# Tuning a minibinder against Xaa-Pro dipeptidase

The target is Xaa-Pro dipeptidase from Lactobacillales.

Target sequence: MSGDYADKCFEIGFEYANSERTETDVVAKIEYEMKRMGVPQMSFETIVLSGARAANPHGMPEDVKIQDNKLLLFDLGVMKNGYASDATRTISIGKPSDFDADIHKIVLEAQMAAMDFVKPGVSALEIDKVARDVITKAGYGEYFVHRLGHGIGMDVHEFPSIGGSEDIIIEEGMCFSDEPGIYIPGKVGVRIEDCLYVTETGCEPLTKTNKELMIF

Starting minibinder: MSREEKAELREILEALYELDIAVYRLQGYVYAEANGKATPPIYISDSEEAKAYRALARILAKDAEKSTKALYKIADILDEIIYEVRRLLRQ

Predicted starting complex, target first:
């Protein structure tokens, strides 16, 4: 339910974003369209970050122009029926450099590897390790500067933590984010995130927007 | 809270974010050292900052299990403090 609206946010944002607009122009368009569709509240402040500005994992959108031939990171979610959503996609505006495309590919591989590992009975620390191993093996481990994920439900930031000092055993019905990232100061930032619902035998992502690098 | 107090709290939050990133960055290098991972293929690996992280990480990786637990414990506490600061700013 709230994931379907997050997918719609991405659709609106991807269509509207270009180098004639600012990061905040795109934020405003997404949130305006959500309000018109009867979704009055985002689950947190919408993030749109162009190029090297996405290399700050805590970055916030500003009144600055979106750059051609650079990546564009969207992190967003809506509140619907008392439940929060949280999803991140990174696209390219114009042709990306080979370097930027390679970073995106590595993050996607990490995100998919973690998701494929999730099922009841596995360790939350091992889920983080699966994603972290992919990024570290590629040589970028020092730039994955946060834990893999966090729980989500009626709040954006709930138990359990995926990563950190203490472990948790994943159980059917748990919901948490899977959001590896690589953030290289002054160069590029990529995050790819789905929230995962743990099923009897694995998990299902709550958002369906394409995670492969799309070029607009 | 007054506008002035919130402005100061935002400055504190920025400092906490910088520390949080540094803790995770150091942990990432410790992890790489402990697992014998390749040198990063990017240009910033030559910076004096990167050299300092690698030097410290090699020392810490001599007992990687202990060091990793310590760094993640610091990160957990720091993330909790950051959460509370953000909560205060929303009020």
């Amino acid at each position: 339910m709230s994931g379907d609206y997050a997918d719609k946010c991405f659709e609106i944002g991807f269509e509207y974003a270009n180098s004639e607009r600012t990061e905040t122009d795109v934020v405003a368009k997404i949130e305006y369209e959500m309000k018109r569709m009867g979704v009055p509240q985002m689950s947190f402040e919408t993030i749109v970050l162009s190029g090297a500005r996405a290399a700050n994992p805590h970055g916030m959108p500003e009144d600055v122009k979106i750059q051609d031939n650079k990546l564009l990171l969207f992190d967003l979610g809506v509140m619907k029926n008392g439940y929060a959503s949280d999803a991140t996609r990174t696209i390219s505006i114009g042709k990306p450099s080979d370097f930027d495309a390679d970073i995106h590919k590595i993050v996607l591989e990490a995100q998919m590897a973690a998701m494929d590992f999730v099922k009841p009975g596995v360790s939350a620390l091992e889920i983080d390790k699966v994603a972290r191993d992919v990024i570290t093996k590629a040589g970028y481990g020092e730039y994955f500067v946060h834990r893999l994920g966090h729980g989500i439900g009626m709040d954006v930031h709930e138990f359990p933590s995926i990563g950190g000092s203490e472990d948790i055993i994943i159980e059917e019905g748990m919901c948490f984010s899977d959001e590896p990232g690589i953030y290289i100061p002054g160069k590029v930032g990529v995050r790819i995130e789905d929230c995962l619902y743990v099923t009897e035998t694995g998990c299902e992502p709550l958002t369906k927007t394409n995670k492969e690098l799309m070029i607009f | 809270m007054s506008r002035e107090e919130k402005a100061e709290l935002r400055e504190i939050l920025e400092a906490l974010y910088e520390l949080d990133i540094a803790v995770y960055r150091l942990q990432g290098y410790v992890y790489a050292e402990a697992n014998g991972k390749a040198t990063p293929p990017i240009y910033i690996s030559d910076s004096e900052e990167a050299k300092a992280y690698r030097a410290l990480a090699r020392i810490l990786a001599k007992d990687a299990e202990k060091s990793t637990k310590a760094l993640y414990k610091i990160a957990d506490i720091l993330d909790e403090i950051i959460y509370e600061v953000r909560r205060l700013l929303r009020q």

Every structure and every change in binding described here is a computer prediction, not a lab measurement.

## Step 1: R25I and K69E

The binder's R25, on helix 1, rests against target E142, while K69, on helix 3, grazes target S165. If the starting design acquires R25I and K69E, which way does binding move?

Result: Sharply downward, the prediction says, so the starting design remains the running best.

The variant cannot be placed reliably on the target, leaving no contacts to read. Losing two positive charges near target E142 and E166 may hurt, but neither substitution is tested alone.

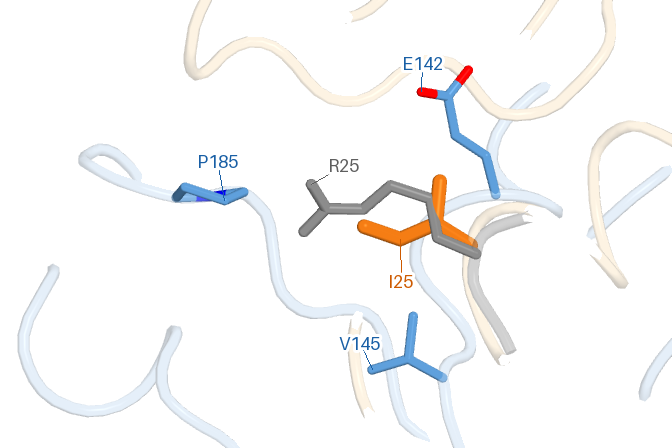
R25I near target E142, V145 and P185, with the variant overlaid on the earlier pose (old side chain gray, new one orange, target residues blue). Dashes in these pictures mark polar contacts in a single prediction; a bond that most other predictions lack is treated as absent in the text.

## Step 2: I21L and Y24F

On the binder's helix 1, I21 nestles against target P57, H58 and V145, and Y24 against target V145 and H146. How does binding shift, if at all, with I21L and Y24F?

Result: Predicted binding shifts far downward, and the pair is dropped.

No dependable bound arrangement emerges. Both substitutions look mild: one moves a branch in the side chain and the other removes a hydroxyl. This step alone cannot tell which matters.

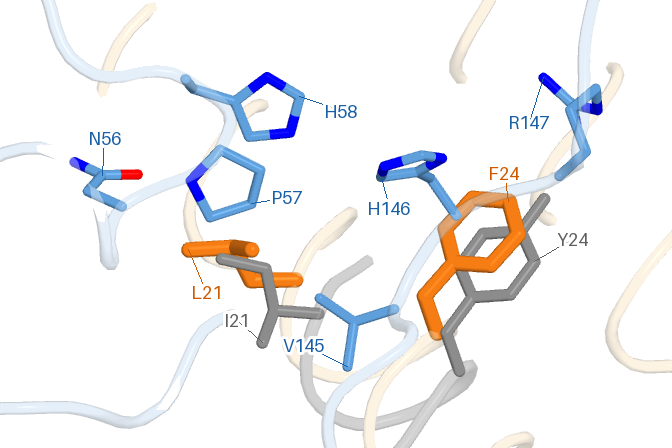
I21L and Y24F among target P57, H58, V145, H146 and R147.

## Step 3: I44S and Y83R

The binder's loop residue I44 has no consistent partner, and its Y83, on helix 3, only brushes target H157. Do I44S and Y83R raise binding?

Result: They don't; predicted binding is about flat, and the running best is unchanged.

S44 lightly touches target Y143, R83 makes no lasting contact, and the binder's Y29 gains a hydrogen bond to target E142. Both positions probably contribute too little in this design for their chemistry to matter much.

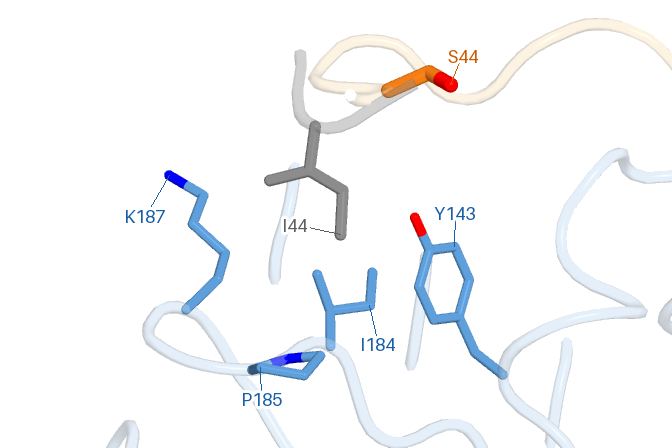
I44S beside target Y143, I184, P185 and K187.

## Step 4: A75W and D79W

Two binder residues on helix 3 face target R147: A75 just reaches it, and D79 lies against it in a salt bridge. Does the pair A75W and D79W improve binding, or is it a liability?

Result: It is predicted to be a severe liability and is discarded.

The modelled complex is too uncertain to inspect. Two tryptophans may crowd target R147, and neither can replace the lost charge pairing.

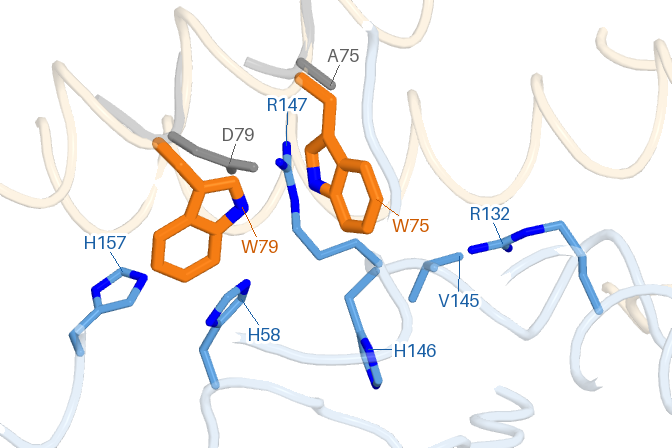
A75W and D79W overlaid on the earlier pose, near target R132, H146, R147 and H157.

## Step 5: P40A and D79E

In the binder's loop, P40 sits against target G139, while D79 pairs with target R147. Relative to the running best, would P40A and D79E raise or lower binding?

Result: They are expected to raise it, and both join the running best.

A40 makes only glancing contact with target G139. E79 keeps the salt bridge, though it no longer lies against the arginine. Glutamate's longer reach or a more flexible loop could help, but the contacts show no obvious gain.

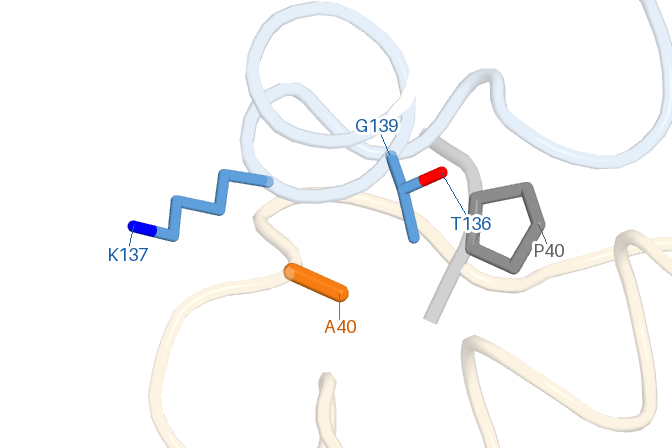
P40A near target T136, K137 and G139, with the old binder overlaid on the new pose.

## Step 6: Y24N and P41G

The binder's Y24 now hydrogen-bonds to target R147 as well as covering V145 and H146. Its loop residue P41 has no regular partner. Can we make Y24N and P41G without losing binding?

Result: No, predicted binding drops, and neither is kept.

N24 touches target V145 and hydrogen-bonds to its backbone, while G41 stays unengaged. The binder shifts, its I21 leaving target V145 and its Y72 losing a hydrogen bond to target R132. Asparagine may be too small to replace the ring, though glycine could also loosen the loop.

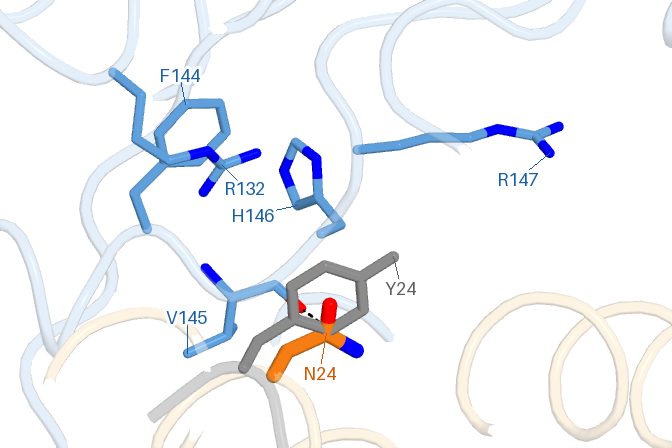
Y24N with target V145, H146 and R147.

## Step 7: R25E and Y72F

The binder's R25 leans on target E142. Its Y72, on helix 3, hydrogen-bonds to target R132 and lies over G164 and S165. Suppose the running best takes on R25E and Y72F: where does binding go?

Result: Steeply downward in the prediction, so the running best stands.

E25 only skims target E142 and V145, and F72 only skims target G164 and S165. Two causes are plausible: E25 puts an acid beside an acid, and F72 lacks the hydroxyl for the hydrogen bond.

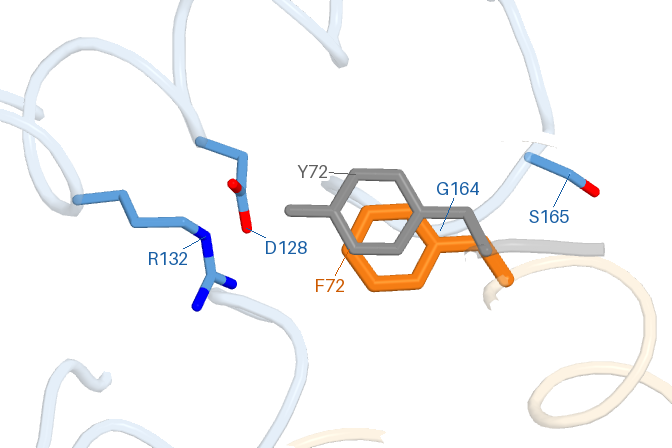
Y72F with target D128, R132, G164 and S165.

## Step 8: K73S and D76T

On the binder's helix 3, K73 brushes target S165. D76 forms a salt bridge with target R147 and hydrogen-bonds to both the side chain and backbone of S165. What shift in binding, if any, comes with K73S and D76T?

Result: A large downward shift is predicted, and the pair is set aside.

Both new residues merely graze target S165, and the binder's Y24 loses its hydrogen bond to target R147. Neutral threonine cannot reproduce the aspartate's network, making D76T the likelier cause, although it is not isolated.

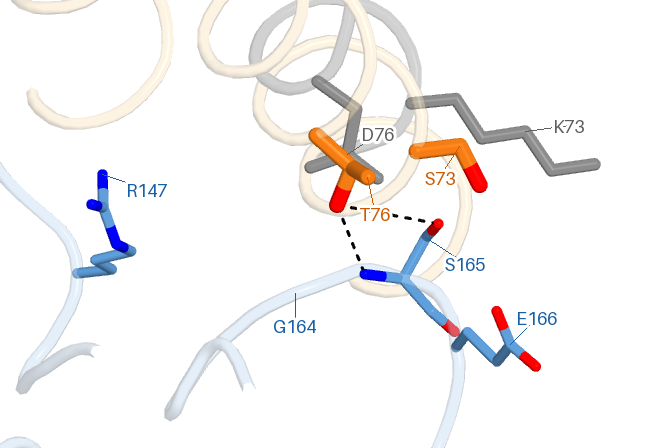
K73S and D76T beside target R147, G164, S165 and E166.

## Step 9: Y31E and P41W

The binder's Y31, on helix 1, hydrogen-bonds to target K129 and D133 and rests on T136. Its P41 remains unengaged. Is binding raised by Y31E and P41W?

Result: It isn't; predicted binding is lower, and neither is carried forward.

W41 settles against target G139 and forms a backbone-to-backbone hydrogen bond with it. E31, however, brings a negative charge close to target D133. That repulsion and the missing ring probably outweigh the new loop contacts.

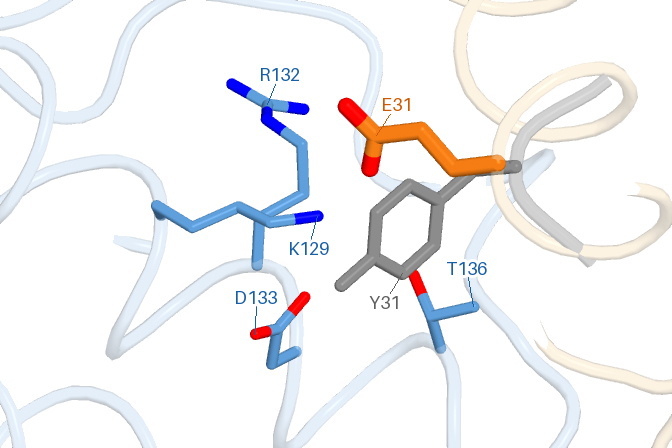
Y31E with target K129, R132, D133 and T136.

## Step 10: Y24N

Here the only binder residue to change is Y24, which contacts target V145, H146 and R147. Is Y24N alone an improvement or a liability?

Result: It is a liability for predicted binding, so Y24 stays.

N24 again hydrogen-bonds to the backbone of target V145 but gives up H146 and R147, and the binder's I21 again loses target V145. This substitution hurts without P41G, suggesting that one new hydrogen bond cannot repay the loss of a broad aromatic surface.

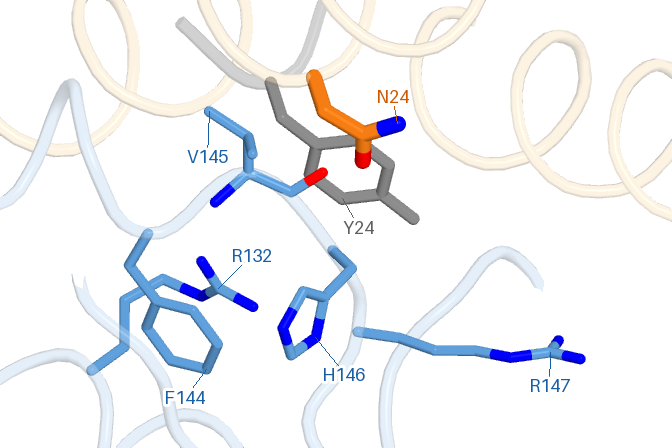
Y24N among target R132, F144, V145, H146 and R147.

## Step 11: Y24R

The same binder tyrosine, spanning target V145 to R147, now becomes arginine. Compared with the running best, should Y24R raise or lower binding?

Result: It is expected to lower it greatly and is not kept.

R24 retains only target V145. The binder moves, and its I21 loses target P57 and V145. Length seems a poor substitute for a ring, and a positive charge near target R147 may add repulsion.

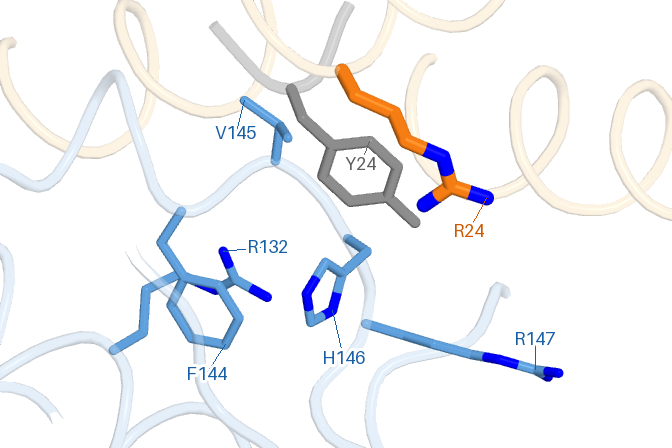
Y24R with target V145, H146 and R147.

## Step 12: Y17K and Y72Q

The binder's Y17, on helix 1, lies against target H58, while its Y72 links target R132 with G164 and S165. Could we order Y17K with Y72Q and not worry about binding?

Result: No, computed binding falls a long way, and both tyrosines stay.

K17 still touches target H58. Q72 keeps target G164 and S165 and hydrogen-bonds to the backbone of G163, but loses R132. The binder's Y24 and Y31 also lose hydrogen bonds. As in step 7, the link to target R132 may matter, though a second substitution again clouds the reading.

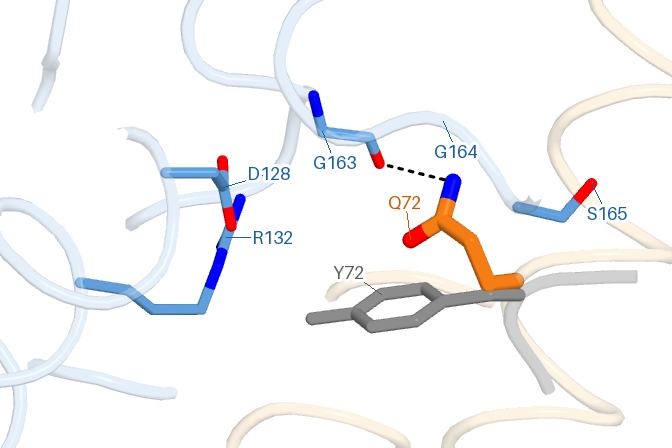
Y72Q with target D128, R132, G163, G164 and S165.

## Step 13: Y17A and Y31I

The binder's Y17 meets target H58, and its Y31 meets target K129, D133 and T136. If the running best picks up Y17A and Y31I, in which direction does binding move?

Result: Far downward, by prediction, and the pair is dropped.

A17 still reaches target H58, while I31 trades the tyrosine's partners for target R132. Isoleucine's side chain cannot hydrogen-bond and alanine offers little surface, so either or both may be responsible.

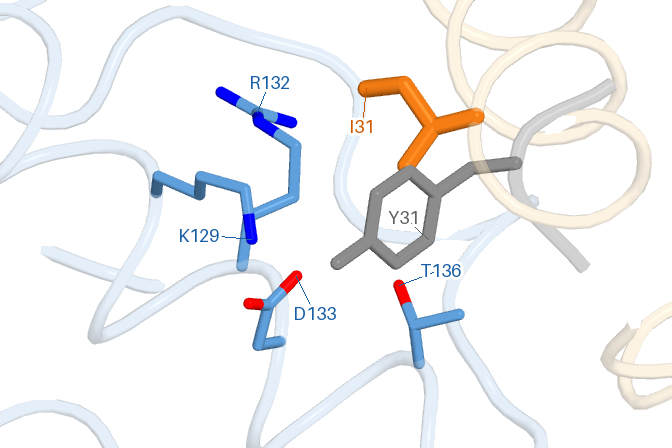
Y31I with target K129, R132, D133 and T136.

## Step 14: Q27F

The binder's Q27 lies between Y24 and Y31 on helix 1, with no stable contact of its own. How, if at all, does Q27F shift binding?

Result: Predicted binding shifts upward, and Q27F enters the running best.

F27 lies against target R132. The binder's Y31 now touches that arginine too, and its Y72 gains a hydrogen bond to target D128 and contact with G163. Aromatic rings pair well with arginine's flat, charged end, so phenylalanine plausibly fills a gap and steadies its neighbours.

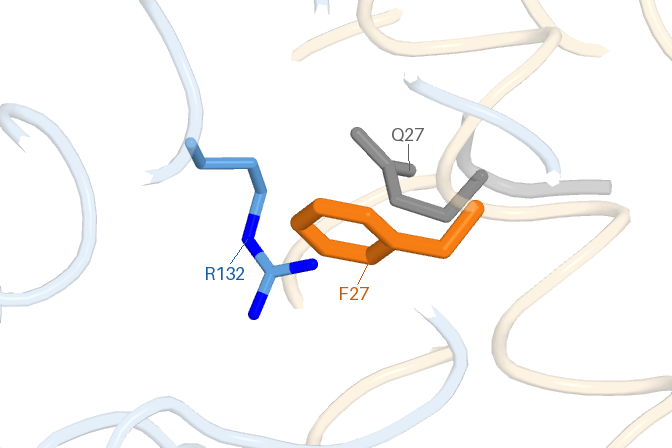
Q27F beside target R132.

## Step 15: K37V and S45E

In the binder's loop, K37 rests against target T136 and K137, and S45 skims target E142 and Y143. Do K37V and S45E raise binding?

Result: They do in the prediction, and both are carried forward.

V37 keeps target K137, while E45 has no regular partner. Other loop contacts change: P41 gains target Y140 as A40 loses it, Y43 gains target F99, and I44 gains target I184. Removing repulsion between two lysines may let the loop settle, but the credit belongs to the pair.

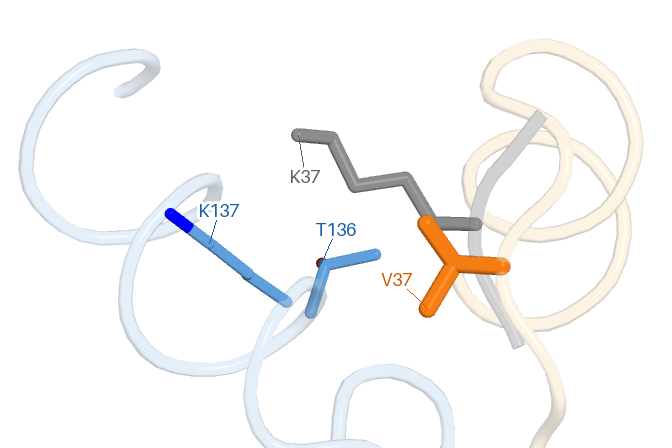
K37V beside target T136 and K137.

## Step 16: P41L

The binder's P41 now sits against target G139 and Y140. Does P41L help binding or hinder it?

Result: It hinders predicted binding, so the proline stays.

L41 finds no lasting contact. The binder's V37 loses target K137, T39 loses target E142, and A40 loses its backbone hydrogen bond to target G139. Proline's rigidity probably helps hold this version of the loop in place.

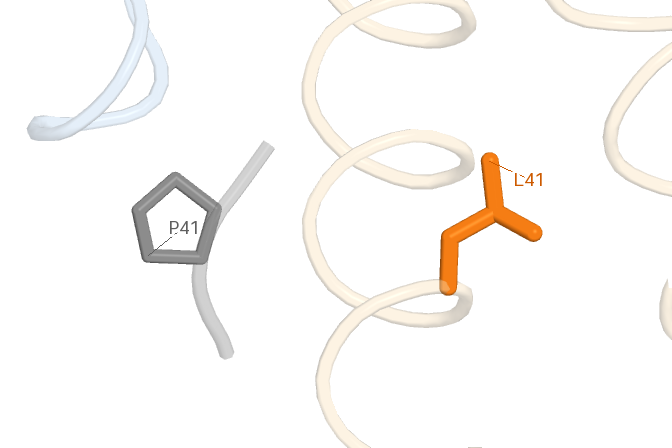
P41L, with the old binder overlaid on the new pose and no target residue near enough to draw.

## Step 17: I21V and Y31M

The binder's I21 fits against target P57, H58 and V145. Its Y31 covers target R132, D133 and T136, hydrogen-bonding to D133. Against the running best, would I21V and Y31M raise or lower binding?

Result: They are expected to lower it drastically, and neither is kept.

No trustworthy placement is found. Valine may underfill its site, and methionine lacks both ring and hydroxyl, but their effects cannot be separated.

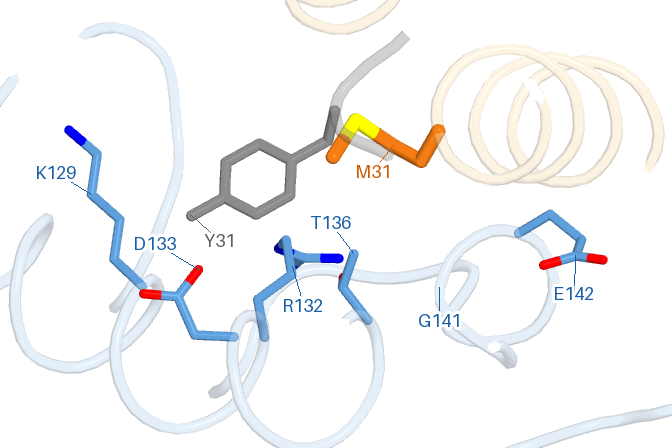
Y31M overlaid on the earlier pose, near target K129, R132, D133 and T136.

## Step 18: Y24F and Y43I

The binder's Y24 covers target V145, H146 and R147 and hydrogen-bonds to R147. Its loop residue Y43 touches target F99. Can we introduce Y24F and Y43I without giving up binding?

Result: Yes, predicted binding holds about steady, though the running best is not replaced.

F24 keeps all three partners without the hydrogen bond, and I43 still meets target F99. The ring at 24 thus appears to matter more than its hydroxyl. That points to I21L as the problem in step 2, although the surrounding design has since changed.

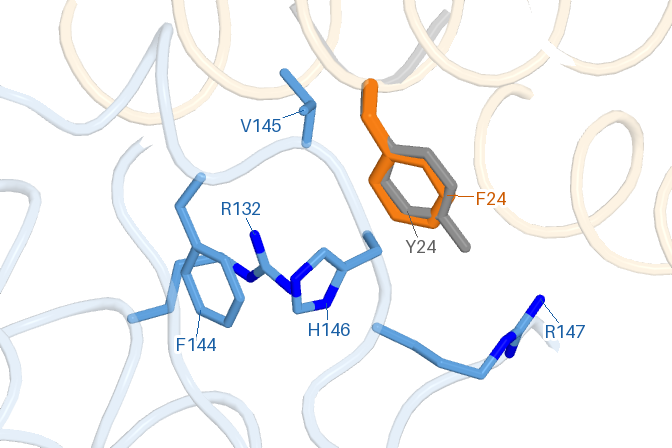
Y24F with target V145, H146 and R147.

## The final design

The best design comes from step 15. It carries Q27F, K37V, P40A, S45E and D79E, has a confidently modelled interface, and is predicted to bind far better than the start.

Final sequence: MSREEKAELREILEALYELDIAVYRLFGYVYAEANGVATAPIYIEDSEEAKAYRALARILAKDAEKSTKALYKIADILEEIIYEVRRLLRQ

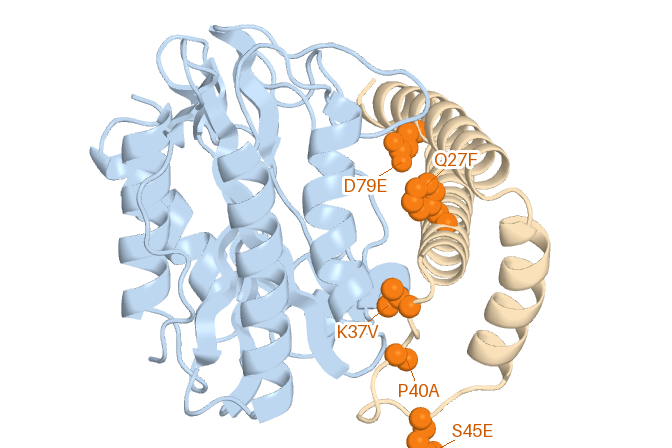
The whole final complex, with the target pale blue, the binder pale orange and side chains that differ from the start as orange spheres.

## What this target wants from a binder

On helix 1, the predictions favor aromatic rings at 24, over target V145 to R147, and at 27, against target R132. Single substitutions support both. Evidence from paired substitutions also favors keeping isoleucine at 21, against target P57, H58 and V145, and tyrosine at 31, by target D133. Tyrosine at 17 is the cautious choice beside target H58.

On helix 3, they favor tyrosine at 72, hydrogen-bonded to target D128 and R132, and acids at 76 and 79 to pair with target R147, again judging from pairs. In the loop, they favor proline at 41 and possibly an uncharged residue at 37, while 43 accepts tyrosine or isoleucine.

Predicted binding suffers in variants that trade interface rings for small or flexible side chains, replace the acids facing target R147 with neutral residues, or bring like charges near target D133, E142 or R147. Even conservative swaps at 21 deserve caution.